Edits to a minibinder against bacterial shikimate kinase

The binder covers a surface of bacterial shikimate kinase formed by a helix near the C-terminus, a neighboring stretch that runs from helix into strand, and an arginine near the N-terminus. The binder is a helical protein of 63 residues. All structures and binding effects described here are computed, not measured in a laboratory.

Target sequence: MGRRNIYLAGFMGTGKSTVGRELARVMGRKFVDLDLELEFRLGMPIPRIFEEHGEAWFREQERQLAMEIVQTANRVVATGGGTIMDPEVFTAFQTTGLLVCLYTRREDLIQRLERSDRRPLLRGGDIPAKVDRILAERTAVFERIKIRIETTELTPMETARKIADLLNTRQRILDRLQEQYIDLS

Starting binder sequence: MFDFLPENPVEAFRDFLDYAHKNFGDNIDGSKFSDLLLVFSQFYSDDELLEIMKQMRKEIKEQ

Computed backbone of the complex, before any changes:
Amino acid sequence: MGRRNIYLAGFMGTGKSTVGRELARVMGRKFVDLDLELEFRLGMPIPRIFEEHGEAWFREQERQLAMEIVQTANRVVATGGGTIMDPEVFTAFQTTGLLVCLYTRREDLIQRLERSDRRPLLRGGDIPAKVDRILAERTAVFERIKIRIETTELTPMETARKIADLLNTRQRILDRLQEQYIDLS
Amino acid sequence: MFDFLPENPVEAFRDFLDYAHKNFGDNIDGSKFSDLLLVFSQFYSDDELLEIMKQMRKEIKEQ
């Protein structure tokens, strides 16, 4: 078995794709962005997919791609903000690889989103209220992820190195626990 | 099993070991154990995993 996939999760604005590219480079792994892969396979941008086929159809395509990706190895995978809201996908990522959540403090996240060009999801003003609504819908799922990296004051490279160090430390702990189990049995 | 893990990580690890023995026997393959351990570990922080490791090391010394 090759090295397991690393799945990056988190709310929009946390830098999943940028951090994921840097992490893949640092670890010598391939990088996959699920949103870009969907756009490539479907031949159109995600907003057009929603317009022409609807969100439910998009989520089914997203689920199918996620279930294909779990059959691969040795990749860093940047997921969409809603990808792991599907329980089947969450379980598949957690049981086949390492699920890592990127997060930014709420206040700083809102400031980032208010400074950017308007996003389709956040159109119509009142960005703090929209962010709070989406966070309320998704926080319980994100909080189930115990491998967490705070990104507020980190560059993408600093974040990637922090993730790599954390994962190496965690692997050493798991190796020792397995050795101790063998000694006790 | 993972739906019922105790909040205390050492207690949870003991429950995990009992689950592994009951469902796969004393001769569980090392690769299968590693797979199960990976899944178990994702419910705990690094600090909690270190606590488990520290306690298990202490128990080995006391034997």
């Amino acid at each position: 078995m090759g090295r397991r996939n690393i799945y990056l999760a988190g709310f929009m604005g946390t830098g999943k794709s940028t951090v994921g590219r840097e992490l893949a480079r640092v670890m010598g792994r391939k990088f996959v962005d699920l949103d870009l892969e969907l756009e490539f396979r479907l031949g159109m941008p995600i907003p057009r997919i929603f317009e022409e086929h609807g969100e439910a159809w998009f989520r089914e395509q997203e689920r199918q791609l996620a279930m294909e990706i779990v059959q691969t190895a040795n990749r860093v995978v940047a997921t969409g903000g809603g990808t792991i809201m599907d329980p089947e996908v969450f379980t598949a990522f957690q049981t086949t690889g390492l699920l890592v959540c990127l997060y930014t403090r709420r206040e700083d996240l809102i400031q980032r989103l208010e400074r950017s060009d308007r996003r389709p999801l956040l159109r119509g003003g009142d960005i703090p209220a929209k962010v709070d609504r989406i966070l309320a819908e998704r926080t319980a799922v994100f909080e189930r992820i115990k491998i967490r990296i705070e990104t507020t004051e980190l560059t993408p490279m600093e974040t990637a190195r922090k993730i790599a160090d954390l994962l190496n430390t965690r692997q050493r702990i798991l190796d020792r626990l397995q050795e101790q189990y063998i000694d006790l049995s | 099993m993972f739906d019922f893990l105790p909040e205390n990580p050492v207690e949870a690890f003991r429950d995990f070991l009992d689950y592994a023995h009951k469902n796969f026997g004393d001769n569980i393959d090392g690769s299968k154990f590693s797979d199960l351990l990976l899944v178990f570990s994702q419910f705990y922080s690094d600090d909690e995993l270190l606590e488990i490791m520290k306690q298990m090391r202490k128990e080995i010394k006391e034997q």

Each mutant is made from, and compared with, the best design so far. Edited positions always belong to the binder.

The first mutant carries V39I in the second helix, where valine rests against the target's T95. Predicted binding is essentially unchanged, and V39 stays. Isoleucine meets the same threonine, so its extra carbon seems to add little.

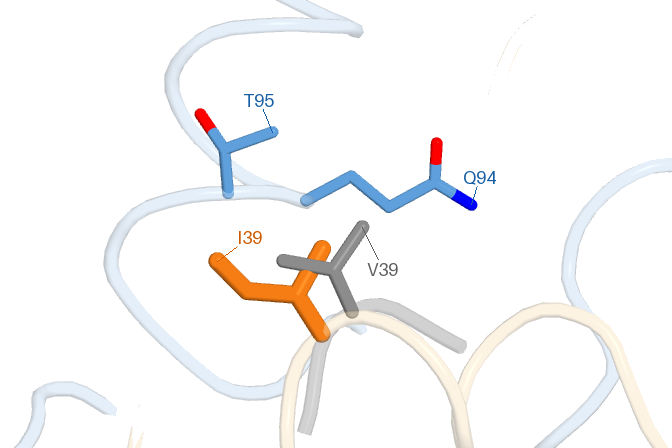
The V39I edit beside target Q94 and T95, with the old side chain gray, the new one orange and target residues blue. In every panel, a dashed line is a polar contact in that particular model; the text counts only contacts that most of the models share.

L37F enlarges a second-helix leucine that lies against target L174 and L177. The edit is predicted to diminish binding sharply and is dropped. Phenylalanine reaches both leucines, but binder M53 loses its backbone hydrogen bond to target Q180. The rigid ring may be too bulky here, shifting the adjacent helix.

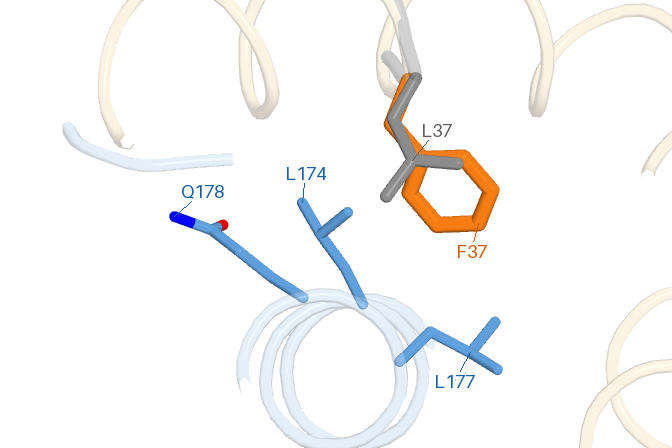
L37F with target L174, L177 and Q178.

Y44F removes a hydroxyl from the loop before the third helix, where the tyrosine has a backbone hydrogen bond with target R170. The mutant is predicted to boost binding and becomes the best design so far. The bond persists, and binder D46 replaces L49 in packing against R170. A small adjustment of the loop may be responsible.

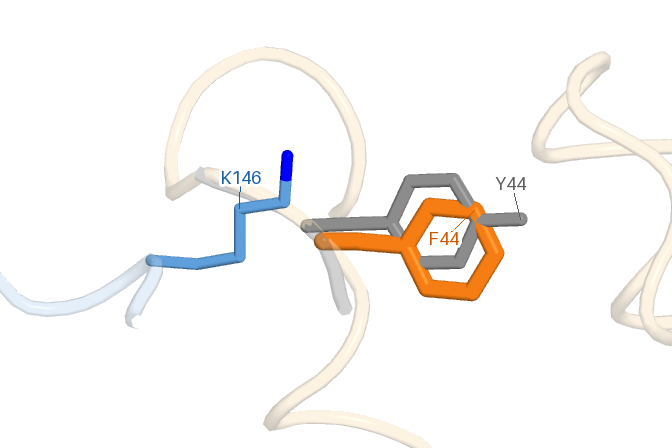
Y44F near target K146.

One mutant combines S41D, F44W, D46Y and M56Y. S41 and F44 have backbone hydrogen bonds with target R170, S41 also touches L174, D46 forms a salt bridge with R170, and M56 grazes L177, Q180 and L184. Predicted binding is greatly diminished, and the set is discarded. No reliable bound arrangement emerges. Added charge and bulk around R170 could be at fault, but the edits cannot be separated.

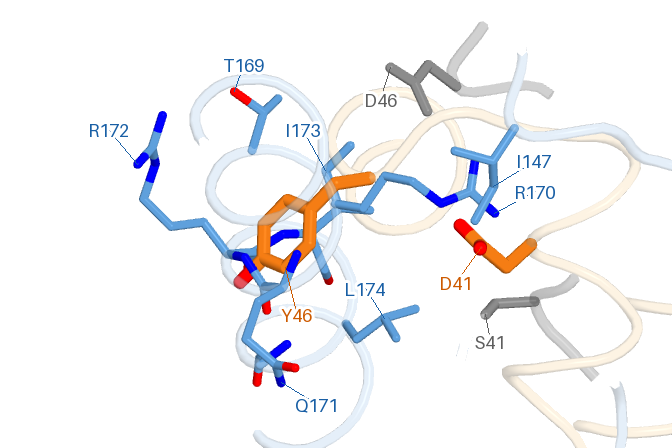
D46Y and S41D, laid onto the earlier design's pose, with target T169, R170, I173 and L174.

R57K alters a third-helix arginine that sits near the like-charged target R176. Binding is predicted to stay about level, so R57 remains. Lysine is also positive and presumably preserves any repulsion.

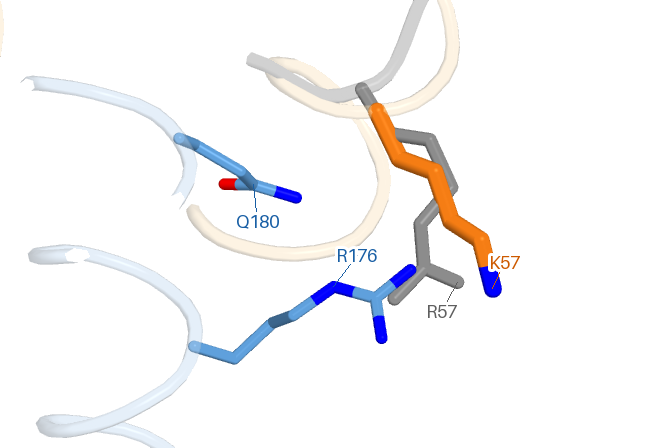
R57K with target R176 and Q180.

Q42R replaces a second-helix glutamine that hydrogen-bonds to the backbone of target Q94, G97 and L99 and packs against Q94 and L98. This edit is predicted to diminish binding severely and is rejected. The binder no longer has a well-defined placement. A long, positive side chain probably fits poorly in this recess, near target R4 and R170.

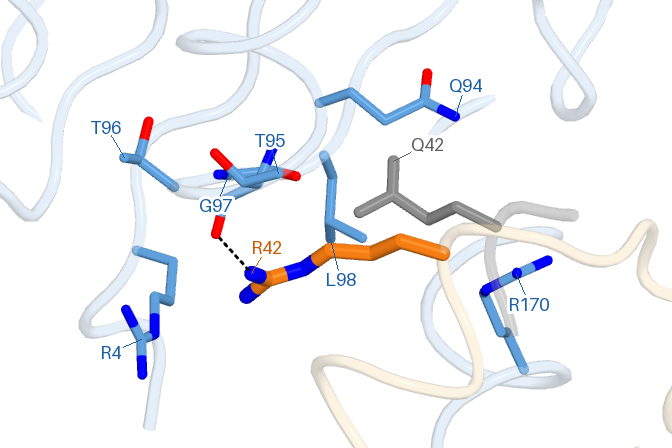
Q42R with target R4, Q94, G97, L98 and R170.

D35N, L49Q, L50T and I60L come together. D35 has a salt bridge with target R4, both leucines touch I173, and I60 lies against Q180 and L184. The combination is predicted to diminish binding greatly and is not kept. Its position on the target is uncertain. Losing a charge pair and making two nonpolar contacts polar are plausible causes, though neither is tested alone.

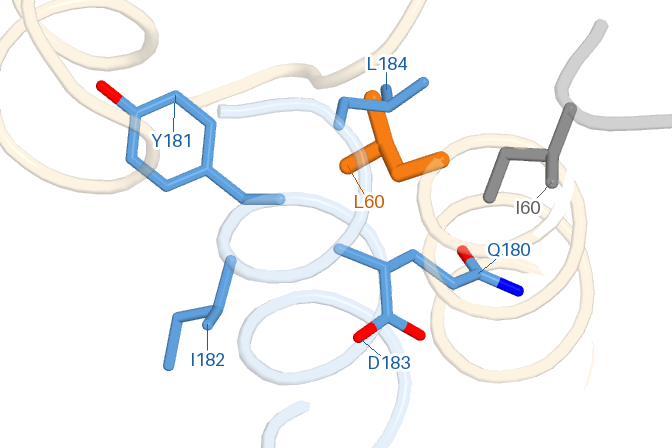
I60L, laid onto the earlier design's pose, with target Q180, Y181 and L184.

I60M changes that same third-helix isoleucine, still against target Q180 and L184. The prediction shows no appreciable difference in binding, and I60 is retained. Methionine keeps both partners, suggesting some tolerance of nonpolar shape here.

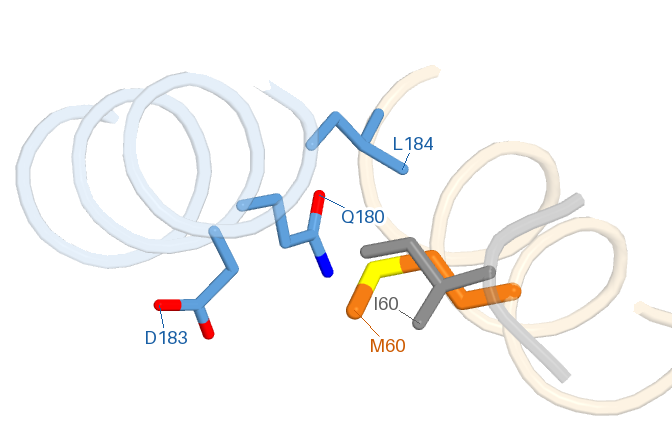
I60M with target Q180, D183 and L184.

The next mutant has L37I, F44Y, S45D and D46W. L37 packs against target L174 and L177, S45 brushes K146 and R170, and F44 and D46 hold R170 through the backbone bond and salt bridge. Together they are predicted to diminish binding steeply, and none is adopted. The complex cannot be modelled with confidence. Tryptophan may crowd R170, but any of the other edits could contribute.

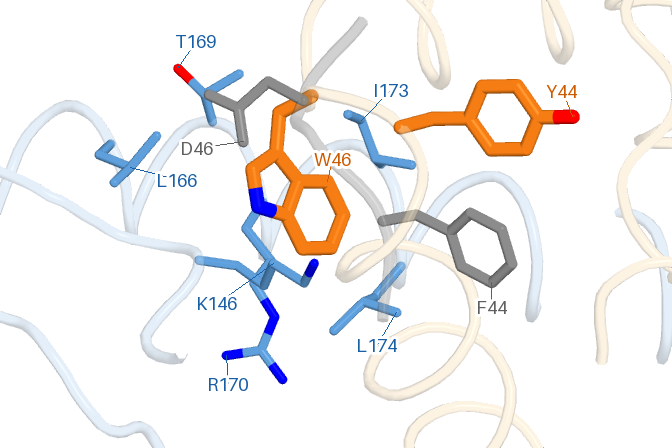
D46W and F44Y with target K146, L166, T169 and R170.

F44L removes the ring from the loop residue that has a backbone bond with target R170. A large drop in binding is predicted, so F44 stays. The bond survives, while packing against R170 passes from binder D46 to L49, and M56 gains target Y181. These contacts do not explain the loss; an aromatic ring may help shape the loop.

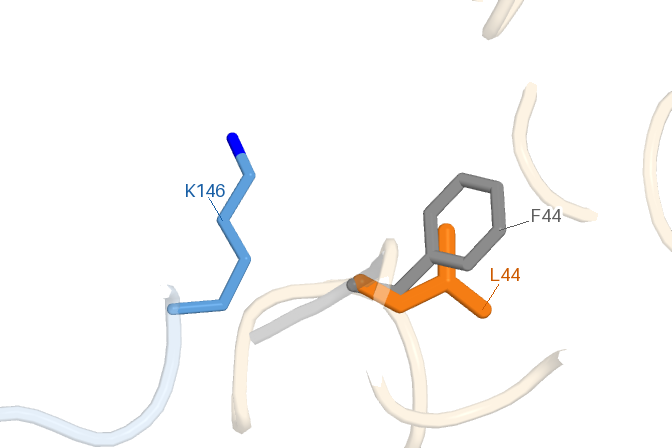
F44L near target K146.

F33W, S34N, Q42R and R57I form another mutant. F33 lies against target Q178 and Y181, S34 hydrogen-bonds to Q178, Q42 binds the backbone around G97, and R57 neighbors R176. The set is predicted to diminish binding strongly and is abandoned. No dependable docking results. Since Q42R alone has a similar effect, little can be inferred about the others.

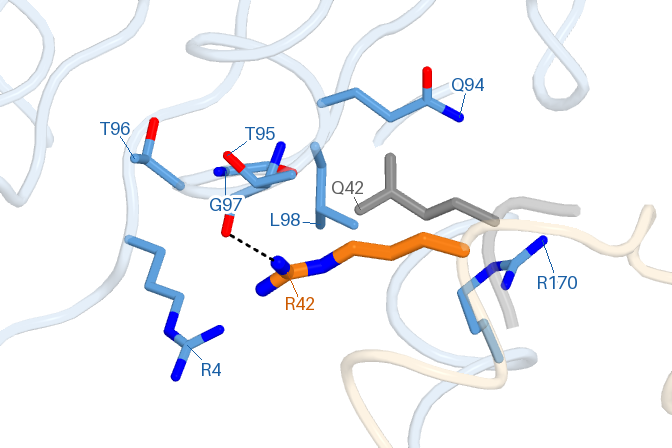
Q42R within this mutant, with target R4, Q94, G97, L98 and R170.

D46N neutralizes the aspartate at the start of the third helix, which packs against target R170 and forms a salt bridge with it. The edit is predicted to boost binding and is carried forward. Asparagine hydrogen-bonds to R170 and to the backbone of L166, packing against both, and binder L49 regains R170. Unlike the carboxylate, the amide can donate a hydrogen bond to a backbone carbonyl, which likely outweighs the lost charge pair.

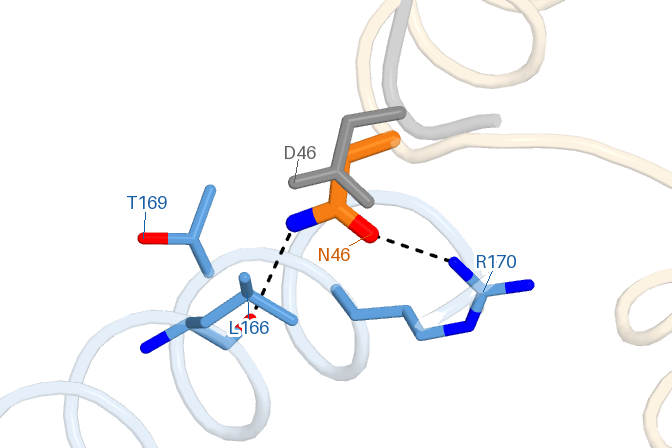
D46N with target L166, T169 and R170.

G30N, L38F, Q42M and E59I are introduced together. G30 has a backbone bond with target Q178, L38 touches R4 and L98, Q42 binds the backbone of Q94, G97 and L99, and E59 has no lasting target contact. The mutant is predicted to boost binding, and all its edits are kept. N30 adds target I182, and F38 adds T96 and G97. M42 gives up the glutamine's hydrogen bonds but packs against Q94, L98, L99 and I147, while I59 remains out of contact. Elsewhere, binder H21 gains a hydrogen bond to target Y181, and F13 leaves L177. Fuller nonpolar packing around target L98 is a likely reason, although no edit can be credited individually.

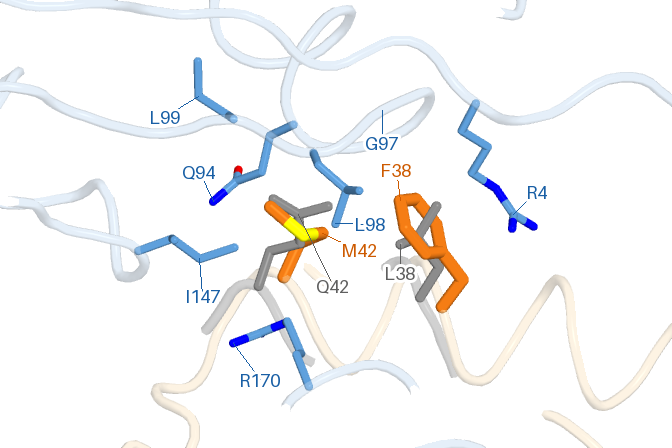
Q42M and L38F with target R4, Q94, G97, L98, L99 and I147.

Another mutant carries S34A, L37I, F43L and I60T. S34 now only skims target Q178, L37 lies against L174 and L177, F43 against Q94, and I60 against Y181 and L184. These edits are predicted to diminish binding and are set aside. A34 makes only glancing contact, I37 loses L174, L43 loses Q94 and T60 loses Y181. Binder M53 also loses its backbone bond to Q180. Thinner packing at several sites may account for the decline.

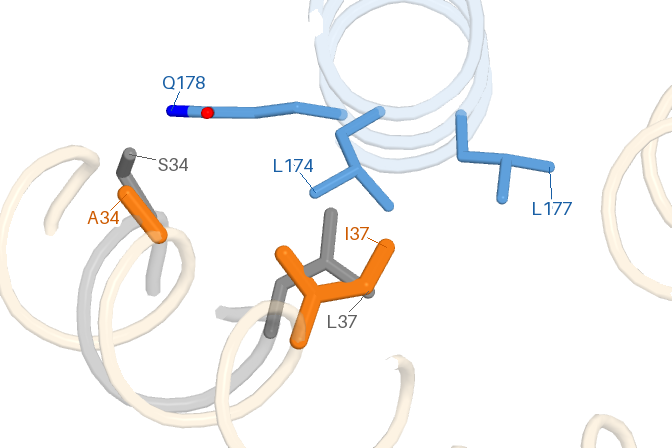
L37I and S34A with target L174, L177 and Q178.

F43H, S45T and M53S follow. F43 rests on target Q94, S45 grazes K146 and R170, and M53 packs against R176 and L177 and has a backbone bond with Q180. The prediction is a boost in binding, making this the best design so far. H43 and T45 hardly reach the target. S53 keeps the backbone bond and adds hydrogen bonds to R176 and Q180, and binder M42 gains a backbone bond to Q94. A small hydroxyl side chain plausibly suits its polar neighbors at position 53, but that edit is not isolated.

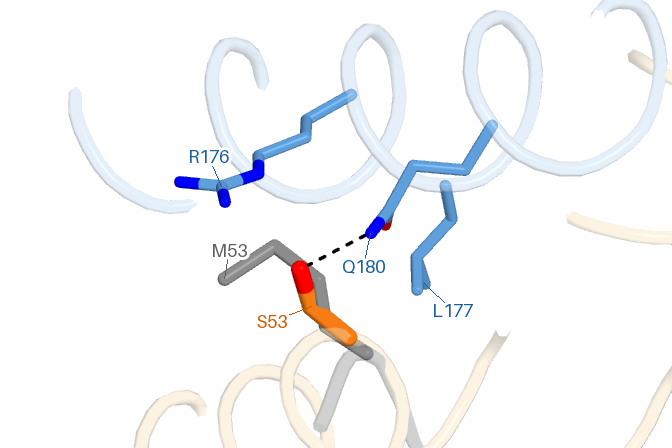
M53S with target R176, L177 and Q180.

F44Y restores the loop hydroxyl, at the residue still bonded through the backbone to target R170. Predicted binding hardly moves, and F44 is kept. Tyrosine preserves the bond. The earlier advantage of phenylalanine therefore seems to depend on the surrounding residues, which have since changed.

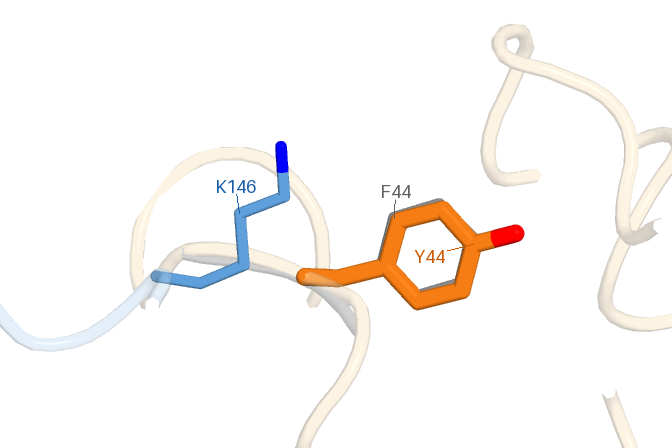
F44Y near target K146.

F38W enlarges the second-helix ring that covers target R4, T96, G97 and L98. It is predicted to diminish binding, so F38 stays. Tryptophan reaches L174 but loses T96, and binder M42 loses its backbone bond to Q94. The larger ring probably nudges this helix away from its earlier fit.

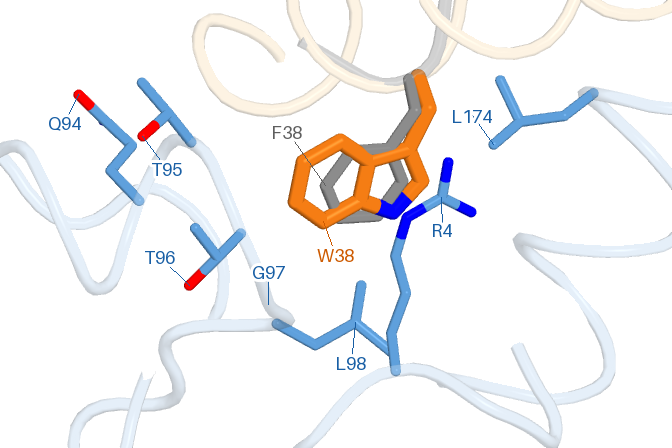
F38W with target R4, Q94, T96, G97, L98 and L174.

The best design overall carries G30N, L38F, Q42M, F43H, Y44F, S45T, D46N, M53S and E59I. It is predicted to bind far better than the starting design, with a confidently modelled interface.

Final binder sequence: MFDFLPENPVEAFRDFLDYAHKNFGDNIDNSKFSDLLFVFSMHFTNDELLEISKQMRKIIKEQ

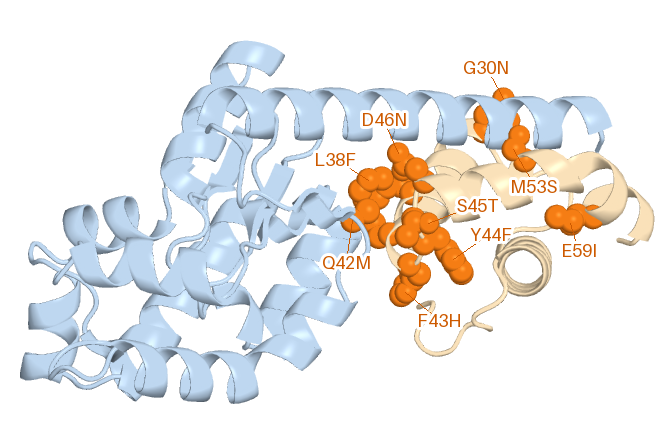
The final complex, with the target pale blue, the binder pale orange and side chains that differ from the start as orange spheres.

The predictions favor a closely fitted nonpolar face on this target. Binder L37 covers target L174 and L177, where phenylalanine fares much worse, and L17, F33, I52, M56 and I60 extend the face across L177, Y181 and L184. Around target L98, the favored pair is F38 and M42, which arrive together with other edits. Tryptophan at 38 and arginine at 42 are best avoided.

The predictions also favor well-placed polar contacts beside that face. Target R170 is held through backbone bonds with binder S41 and F44 and by N46, where a neutral amide is preferred to aspartate. Position 44 does best with phenylalanine or, in the later design, equally with tyrosine, and poorly with leucine. Binder D35 pairs with target R4, H21 with Y181, and S53 with R176 and Q180, though none of these is tested singly. Conservative edits at binder positions 39, 57 and 60 leave predicted binding about the same.